Designing a minibinder against a Rhodanobacter amidohydrolase

The target is an amidohydrolase from an unclassified Rhodanobacter, possibly just one domain of it. Its sequence is: MFATREELQRRLIKLEANMPWLVKEYPDKAHFYPEFSSYADEITGKASPEDVEWATSELSRILIKFGVVDDFAP

The site is a mostly helical surface with adjoining loops. The starting binder has 94 residues: REELREKAREYKEEFRELAREVFEDLKENGDEAVEEGLDELDDFMEKAVDELIEEYGLKRPSRPFFFKRNDGNFEQLVFRFIIEFALYLNELIR

Folding the sequences together gives this model.
């Protein structure tokens, strides 16, 4: 059962909105990266094959925006 | 079907826990721990994929398992392993 792109977009917007808090709560990368990955899997795990590439690209954009990575090409 | 998804979720969770340990080793031991930590992650991924394929008769996806090594940013490399493993398993069990 795949989520719609609209639902995935909503989840991505919510994750993006929470990024300042997530970065502050987990200043140690050892905890930040697994936590972020858990949220990311909830999004990409529900994505159709057509939406997975788009969702992954959106996750990369979010990571770059908040300075977590400087380049995160899949 | 449900059992397969549950097993895949368990592997993803175990991998994230293993990765956390690798991150901690990197903090304590620096660059000396990098190759060993990456080897542990790679071995876990290979074993988990092989076990799922064998137990459930799955077909190996065409998705590549490798990605390019970062220039000295090993924390980011481990992070990429976490993301890529989850994506690979999601495709495998689809």
């Amino acid at each position: 059962m795949f989520a719609t792109r609209e639902e995935l977009q909503r989840r991505l917007i919510k994750l993006e909105a929470n990024m300042p808090w997530l970065v502050k709560e987990y200043p140690d990368k050892a905890h930040f990266y697994p936590e972020f990955s858990s949220y990311a899997d909830e999004i990409t795990g529900k994505a159709s094959p057509e939406d997975v590439e788009w969702a992954t690209s959106e996750l990369s954009r979010i990571l770059i925006k908040f300075g977590v990575v400087d380049d995160f090409a899949p | 079907r449900e059992e397969l998804r549950e097993k895949a979720r368990e592997y993803k969770e175990e991998f994230r826990e293993l990765a956390r340990e690798v991150f901690e080793d990197l903090k304590e031991n620096g660059d000396e721990a990098v190759e060993e930590g990456l080897d542990e992650l790679d071995d876990f991924m290979e074993k988990a994929v092989d076990e799922l394929i064998e137990e459930y008769g799955l077909k190996r996806p065409s998705r590549p398992f490798f990605f390019k090594r970062n220039d000295g940013n090993f924390e980011q490399l481990v992070f990429r392993f976490i993301i890529e493993f989850a994506l690979y398993l999601n495709e495998l069990i689809r």

On the target, Tyr33, Phe36, Leu63, Val69 and Phe72 form a hydrophobic patch, while Asp28, Lys29 and Asp41 supply charges. The binder meets them with its first and third helices. All structures and outcomes here are computed predictions, unverified by experiment. Each design makes replacements in the reference, the best binder so far, and is compared with it.

In the starting binder, Arg20 rests on target Pro34, and Phe23 on target Ala30, Tyr33 and Pro34. What is the likely effect of R20E with F23Y? A large predicted loss in binding, with no reliable placement on the target. The charge reversal may suit this acidic surface poorly, or the added hydroxyl may be hard to bury.

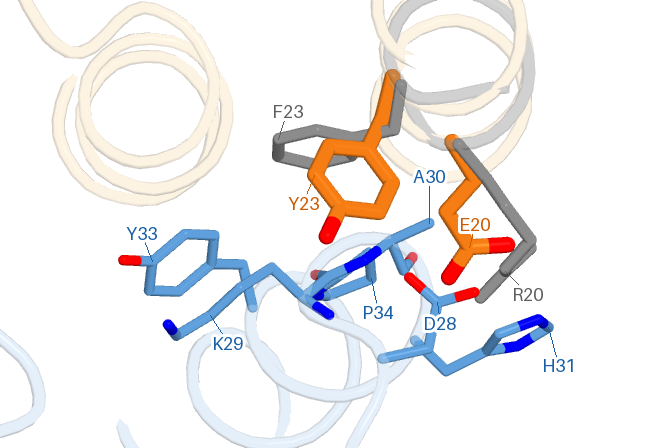
R20E and F23Y laid onto the reference pose near target Ala30, Tyr33 and Pro34, with old side chains gray, new ones orange and target residues blue. Only one of the repeated predictions is pictured each time, with dashes for its possible hydrogen bonds; some don't hold up in repeat predictions, and the text doesn't count them.

At the binder's tip, Arg94 touches target Phe2 and Pro49. Should R94N, combined with R20N and F23V over target Pro34, be avoided? Yes, predicted binding drops sharply, and no convincing complex forms. The shorter side chains may fail to reach their partners.

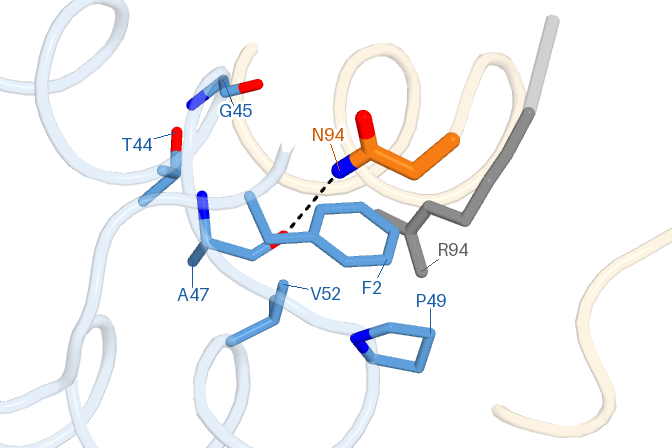
R94N near target Phe2 and Pro49.

Binder Phe79 sits in the hydrophobic patch, sharing target Tyr33 with binder Phe23. Is F23W with F79P predicted to strengthen or weaken binding? To weaken it greatly, leaving the binder's position uncertain. Proline removes the aromatic ring and probably disturbs the third helix, though the bulky tryptophan may contribute.

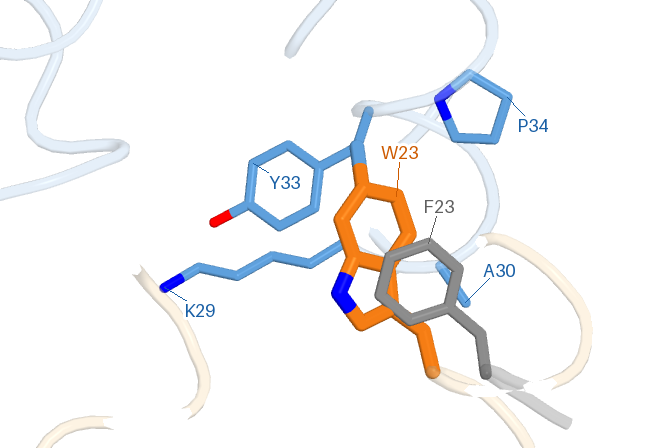
F23W near target Ala30, Tyr33 and Pro34.

Binder Lys12 and Lys27 form salt bridges with target Asp41 and Asp28, respectively, on either side of binder Phe23. Is a design with K12R, F23N and K27R expected to gain or lose affinity? It is predicted to lose a great deal, and has no dependable pose. Both charges survive, so suspicion falls on the polar asparagine facing target Ala30 and Tyr33.

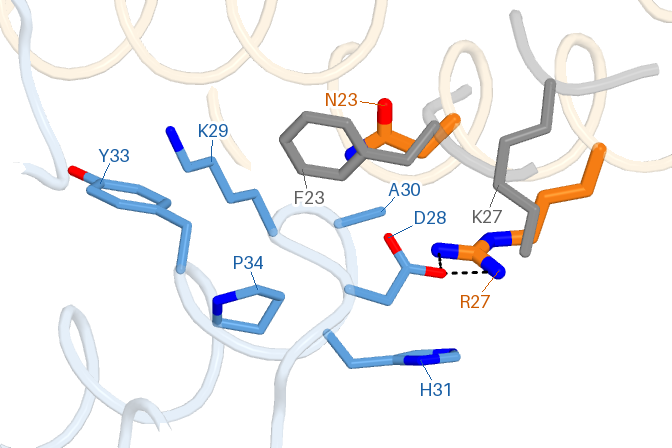
F23N and K27R near target Asp28, Ala30 and Tyr33.

Binder Arg80 touches target Phe72 and hydrogen-bonds to the backbone of target Ala73. Binder Ile82 meets target Pro34 and Ser37, and binder Ile83 meets target Ser37 and Phe72. Would ordering R80K, I82L and I83M give a better binder? Yes, by prediction, and this design becomes the reference. Lys80 keeps the Phe72 contact without the hydrogen bond, Leu82 lies against target Tyr33 and Pro34, and Met83 additionally reaches target Ala40. Binder Arg20 also gains a salt bridge to target Glu35. Leucine and methionine may fit both helix and surface better than β-branched isoleucine.

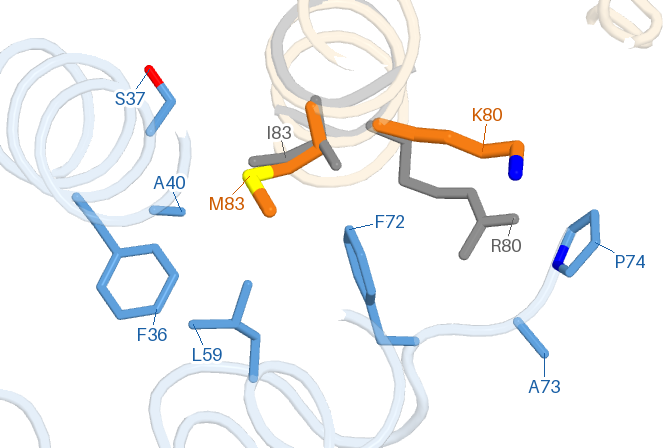
I83M and R80K near target Ser37, Ala40, Phe72 and Ala73.

Binder Arg16 lies over target Pro34 and Ser38, while binder Asn90 hydrogen-bonds to target Asp41. Up, down or flat: where do R16K and N90T send predicted binding? Far down, with no clear docking arrangement. Although both look conservative, lysine lacks arginine's broad end group, and threonine may not reach the aspartate.

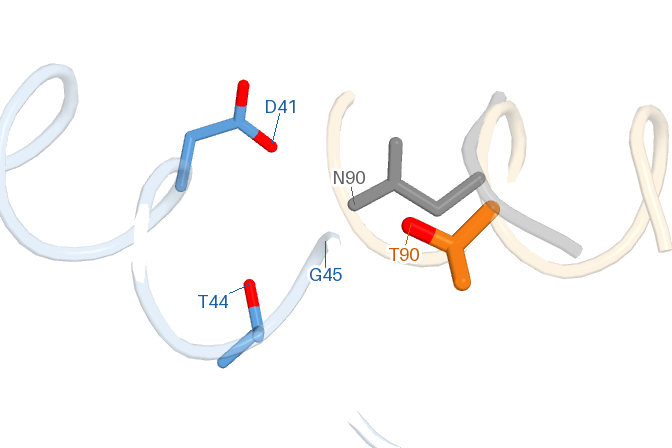
N90T laid onto the reference pose near target Asp41 and Thr44.

Binder Gln76 touches target Val69, binder Arg20 pairs with target Glu35, and binder Phe23 covers target Ala30 and Tyr33. What is the likely effect of R20E, F23M and Q76T? Likely a large loss in binding, and the model cannot place the binder reliably. Repulsion between Glu20 and target Glu35 is plausible, but cannot be separated from the other changes.

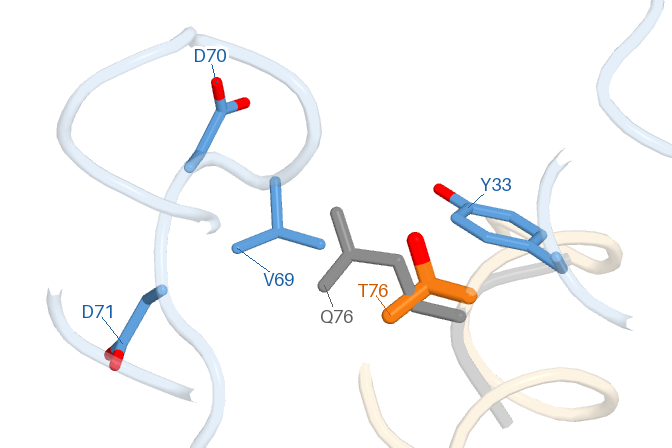
Q76T laid onto the reference pose near target Val69, Asp70 and Asp71.

Binder Lys12 and Asn90 both engage target Asp41, and binder Leu87 rests on target Thr44. Should the combination of K12L, L87F and N90G be avoided? Yes, computed binding falls steeply, and no trustworthy complex emerges. Stripping Asp41 of its salt bridge and hydrogen bond is a likely cause.

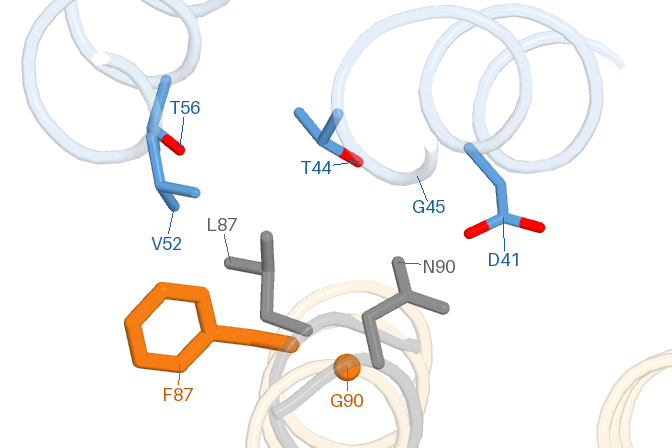
L87F and N90G laid onto the reference pose near target Asp41, Thr44 and Val52.

Binder Leu82 contacts target Tyr33 and Pro34, and binder Arg20 contacts target Pro34 and Glu35. Are R20N and L82Y predicted to strengthen or weaken binding? To weaken it severely, with no settled pose. Asparagine gives up the positive charge, and tyrosine may be too large for the leucine's space.

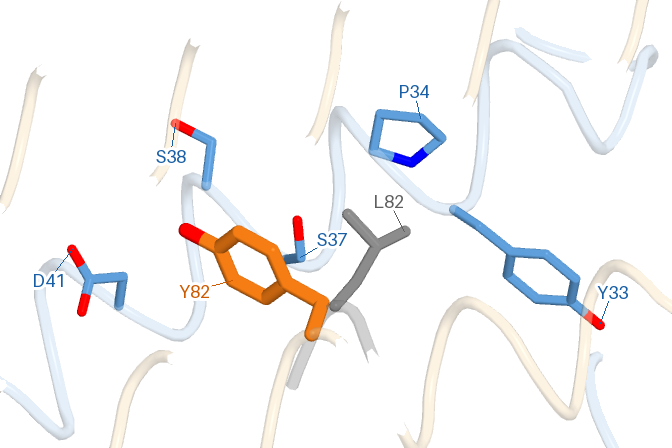
L82Y laid onto the reference pose near target Tyr33, Pro34 and Ser37.

Binder Phe79 still occupies the hydrophobic patch, and binder Ala86 touches target Asp41. Does modelled affinity rise or fall with F79L and A86N? The design gains predicted affinity and becomes the reference. Leu79 retains target Tyr33, Leu63 and Phe72, while Asn86 keeps the Asp41 contact and hydrogen-bonds to the backbone of target Ser37. Binder Gln76 also bonds to the backbone of target Asp70. These polar links may outweigh the ring's lost contacts, or leucine may simply fit more easily.

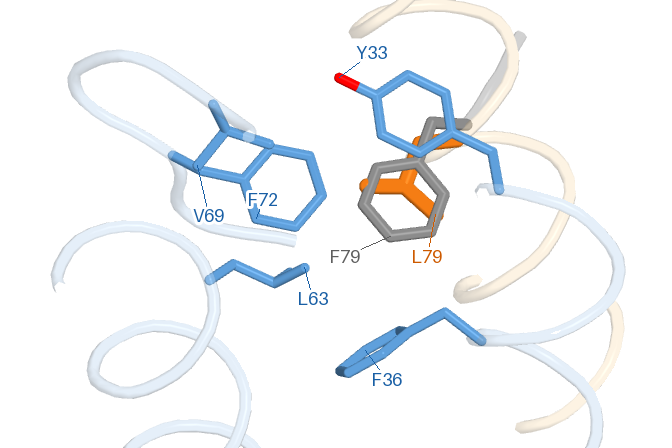
F79L among target Tyr33, Phe36, Leu63, Val69 and Phe72.

Binder Phe23 now touches target Lys29 and Ala30, binder Lys27 pairs with target Asp28, and binder Leu77 has no lasting target contact. Would ordering F23L, K27R and L77V improve on the reference? Yes, the design is predicted to bind better, and all three replacements carry forward. Leu23 settles against target Ala30 and Tyr33, and Arg27 preserves the salt bridge. Binder Arg20 leaves target Pro34 and Glu35 for Ala30, so its salt bridge appears dispensable. A smaller nonpolar residue at 23 may seat the helix better, though its effect is not isolated.

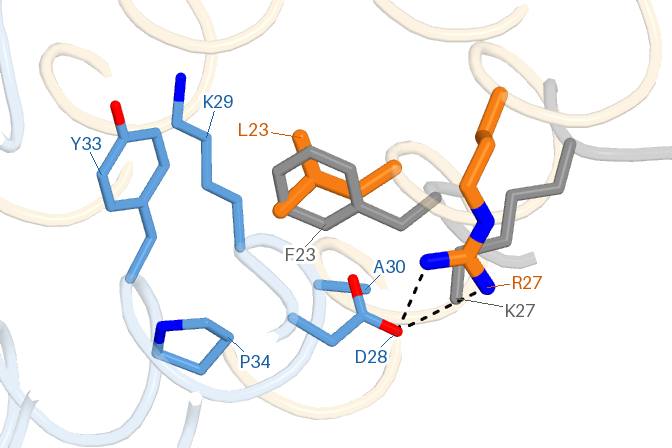
F23L and K27R near target Asp28, Ala30 and Tyr33.

Binder Arg16 covers target Pro34 and Ser38. Binder Arg20 lies on target Ala30 and His31, which binder Glu24 only grazes. Is predicted binding up, down or flat with R16N, R20G and E24Q? Down by a wide margin, with no credible placement. Losing both arginines probably costs packing and favorable charge, and glycine may loosen the helix.

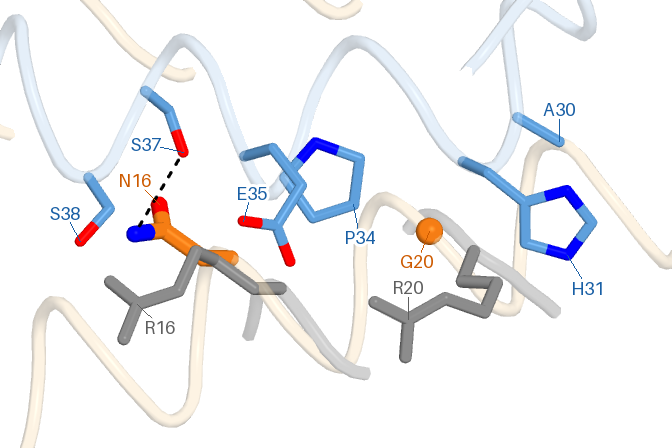
R16N and R20G near target Ala30, His31, Pro34 and Ser38.

Binder Arg9, Asp43 and Ile93 make no consistent contact with the target. What is the likely effect of R9E, D43E and I93V? Likely no real change in predicted binding, so the reference stays. Glu43 and Val93 remain off the interface, while Glu9 approaches the like charge of target Asp41. Binder Glu75 loses its salt bridge to target Lys29, and binder Met83 loses some packing. The contacts do not explain why this costs so little.

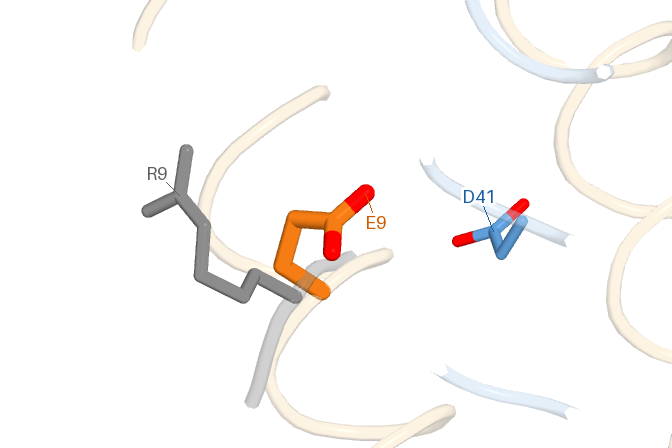
R9E near target Asp41.

Binder Phe65 lies in a loop without a regular target partner, whereas binder Asn90 bonds to target Asp41. Should F65E with N90G be avoided? Yes, predicted binding drops. Neither new residue holds the target. Binder Phe66 and Phe67 gain contacts, but binder Leu79 and Lys80 lose target Phe72. The missing hydrogen bond, glycine's flexibility or the rearranged packing could each be responsible.

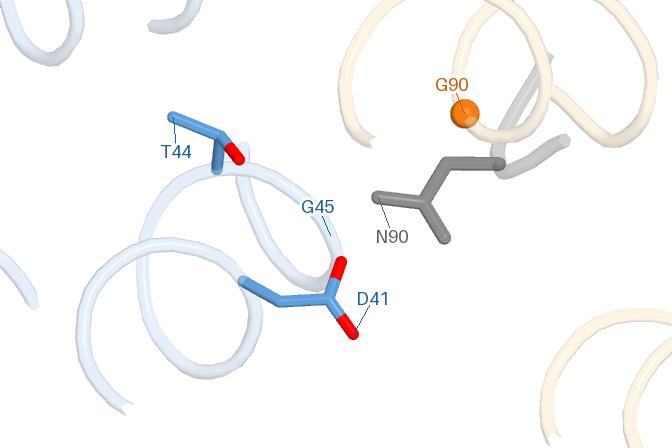
N90G near target Asp41, Thr44 and Gly45.

Binder Lys12 and Asn86 meet target Asp41, with Asn86 also bonding to target Ser37, and binder Leu79 contacts target Tyr33, Leu63 and Phe72. Are K12I, L79W and N86D predicted to strengthen or weaken binding? To weaken it greatly, leaving no well-defined complex. The design removes a positive charge beside Asp41 and adds a negative one, which probably repels, while tryptophan may crowd the patch.

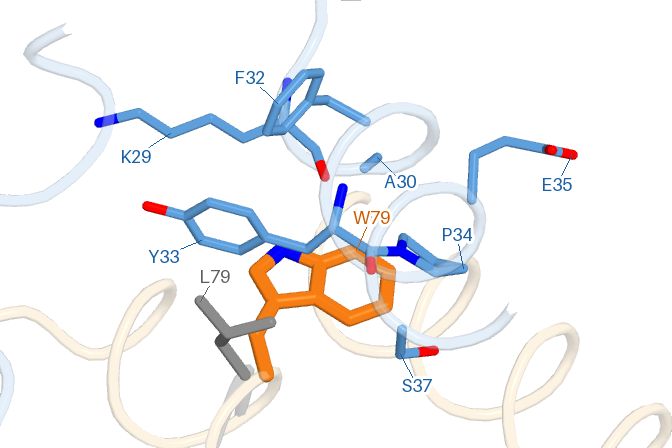
L79W laid onto the reference pose near target Tyr33, Pro34 and Ser37.

Binder Glu75 forms a salt bridge with target Lys29, binder Leu87 touches target Thr44, and binder Arg94 just brushes target Phe2 and Pro49. Is affinity expected to be gained or lost with E75F, L87A and R94E? The prediction is a loss. Phe75 lies against target Lys29 and Tyr33, and Glu94 touches target Phe2, but Ala87 reaches nothing. The new contacts apparently fail to repay the lost salt bridge and leucine packing.

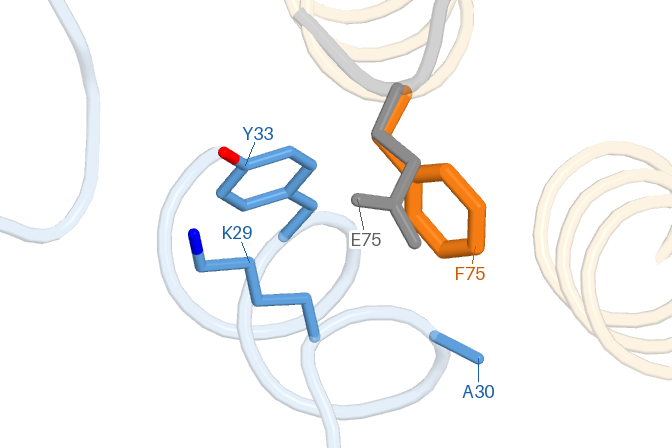
E75F near target Lys29, Ala30 and Tyr33.

Binder Leu82 spans target Tyr33, Pro34 and Ser37, binder Asn86 bonds to that serine's backbone, and binder Arg94 remains peripheral. Would ordering L82V, N86P and R94I give a better binder? No, it is predicted to be much worse. Val82 loses target Pro34 despite making a backbone hydrogen bond with Ser37, Pro86 keeps only target Asp41, and Ile94 has no stable partner. Binder Gln76 and Leu79 lose contacts too, suggesting that proline distorts the third helix.

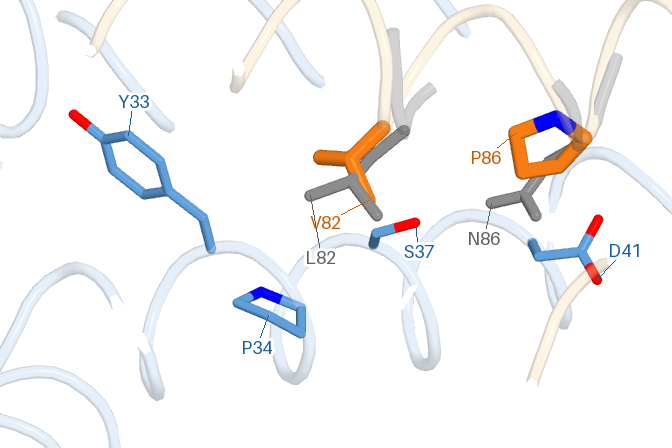
L82V and N86P near target Tyr33, Pro34, Ser37 and Asp41.

Binder Gln76 touches target Val69 and bonds to the backbone of target Asp70 and Asp71, while binder Leu82 and Leu87 cover the target's Tyr33 region and Thr44. Up, down or flat: what do Q76N, L82I and L87F do to predicted binding? Sharply down. Asn76 bonds to target Tyr33 instead of the loop, Ile82 keeps only target Ser37, and binder Asn86 loses its hydrogen bond. Phe87 adds target Val52 and Thr56, which seemingly cannot compensate.

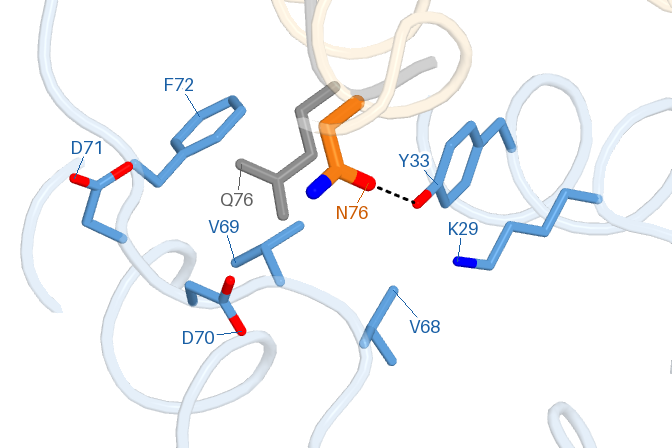
Q76N near target Tyr33, Val69, Asp70 and Asp71.

The best design overall carries F23L, K27R, L77V, F79L, R80K, I82L, I83M and A86N. It is predicted to bind far better than the start, with a confidently modelled interface. Its sequence is: REELREKAREYKEEFRELAREVLEDLRENGDEAVEEGLDELDDFMEKAVDELIEEYGLKRPSRPFFFKRNDGNFEQVVLKFLMEFNLYLNELIR

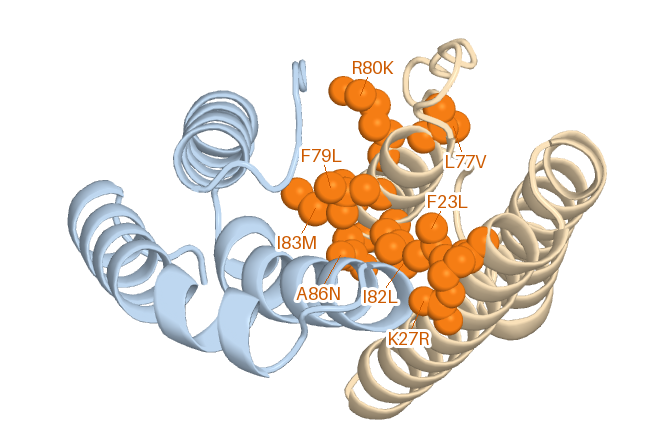
The final complex, with the target pale blue, the binder pale orange and side chains that differ from the start as orange spheres.

The predictions favor a binder with medium-sized nonpolar side chains at the center of the interface. Leucines at 23, 79 and 82 surround target Tyr33, methionine at 83 reaches target Phe36, Ser37, Ala40 and Leu59, and leucine at 87 covers target Thr44.

Around that center, they favor matched polar partners: binder Lys12 and Asn90 for target Asp41, binder Arg27 for target Asp28, and binder Glu75 for target Lys29. Amides at binder positions 76 and 86 bond to the target's backbone, and arginines at 16 and 20 lie along its helix.

They disfavor proline or glycine in the contacting helices, acidic residues at binder positions 20 and 86, larger aromatics at the center, and removal of the partners of target Asp41. Because every design changes several residues together, these preferences are inferences from combinations.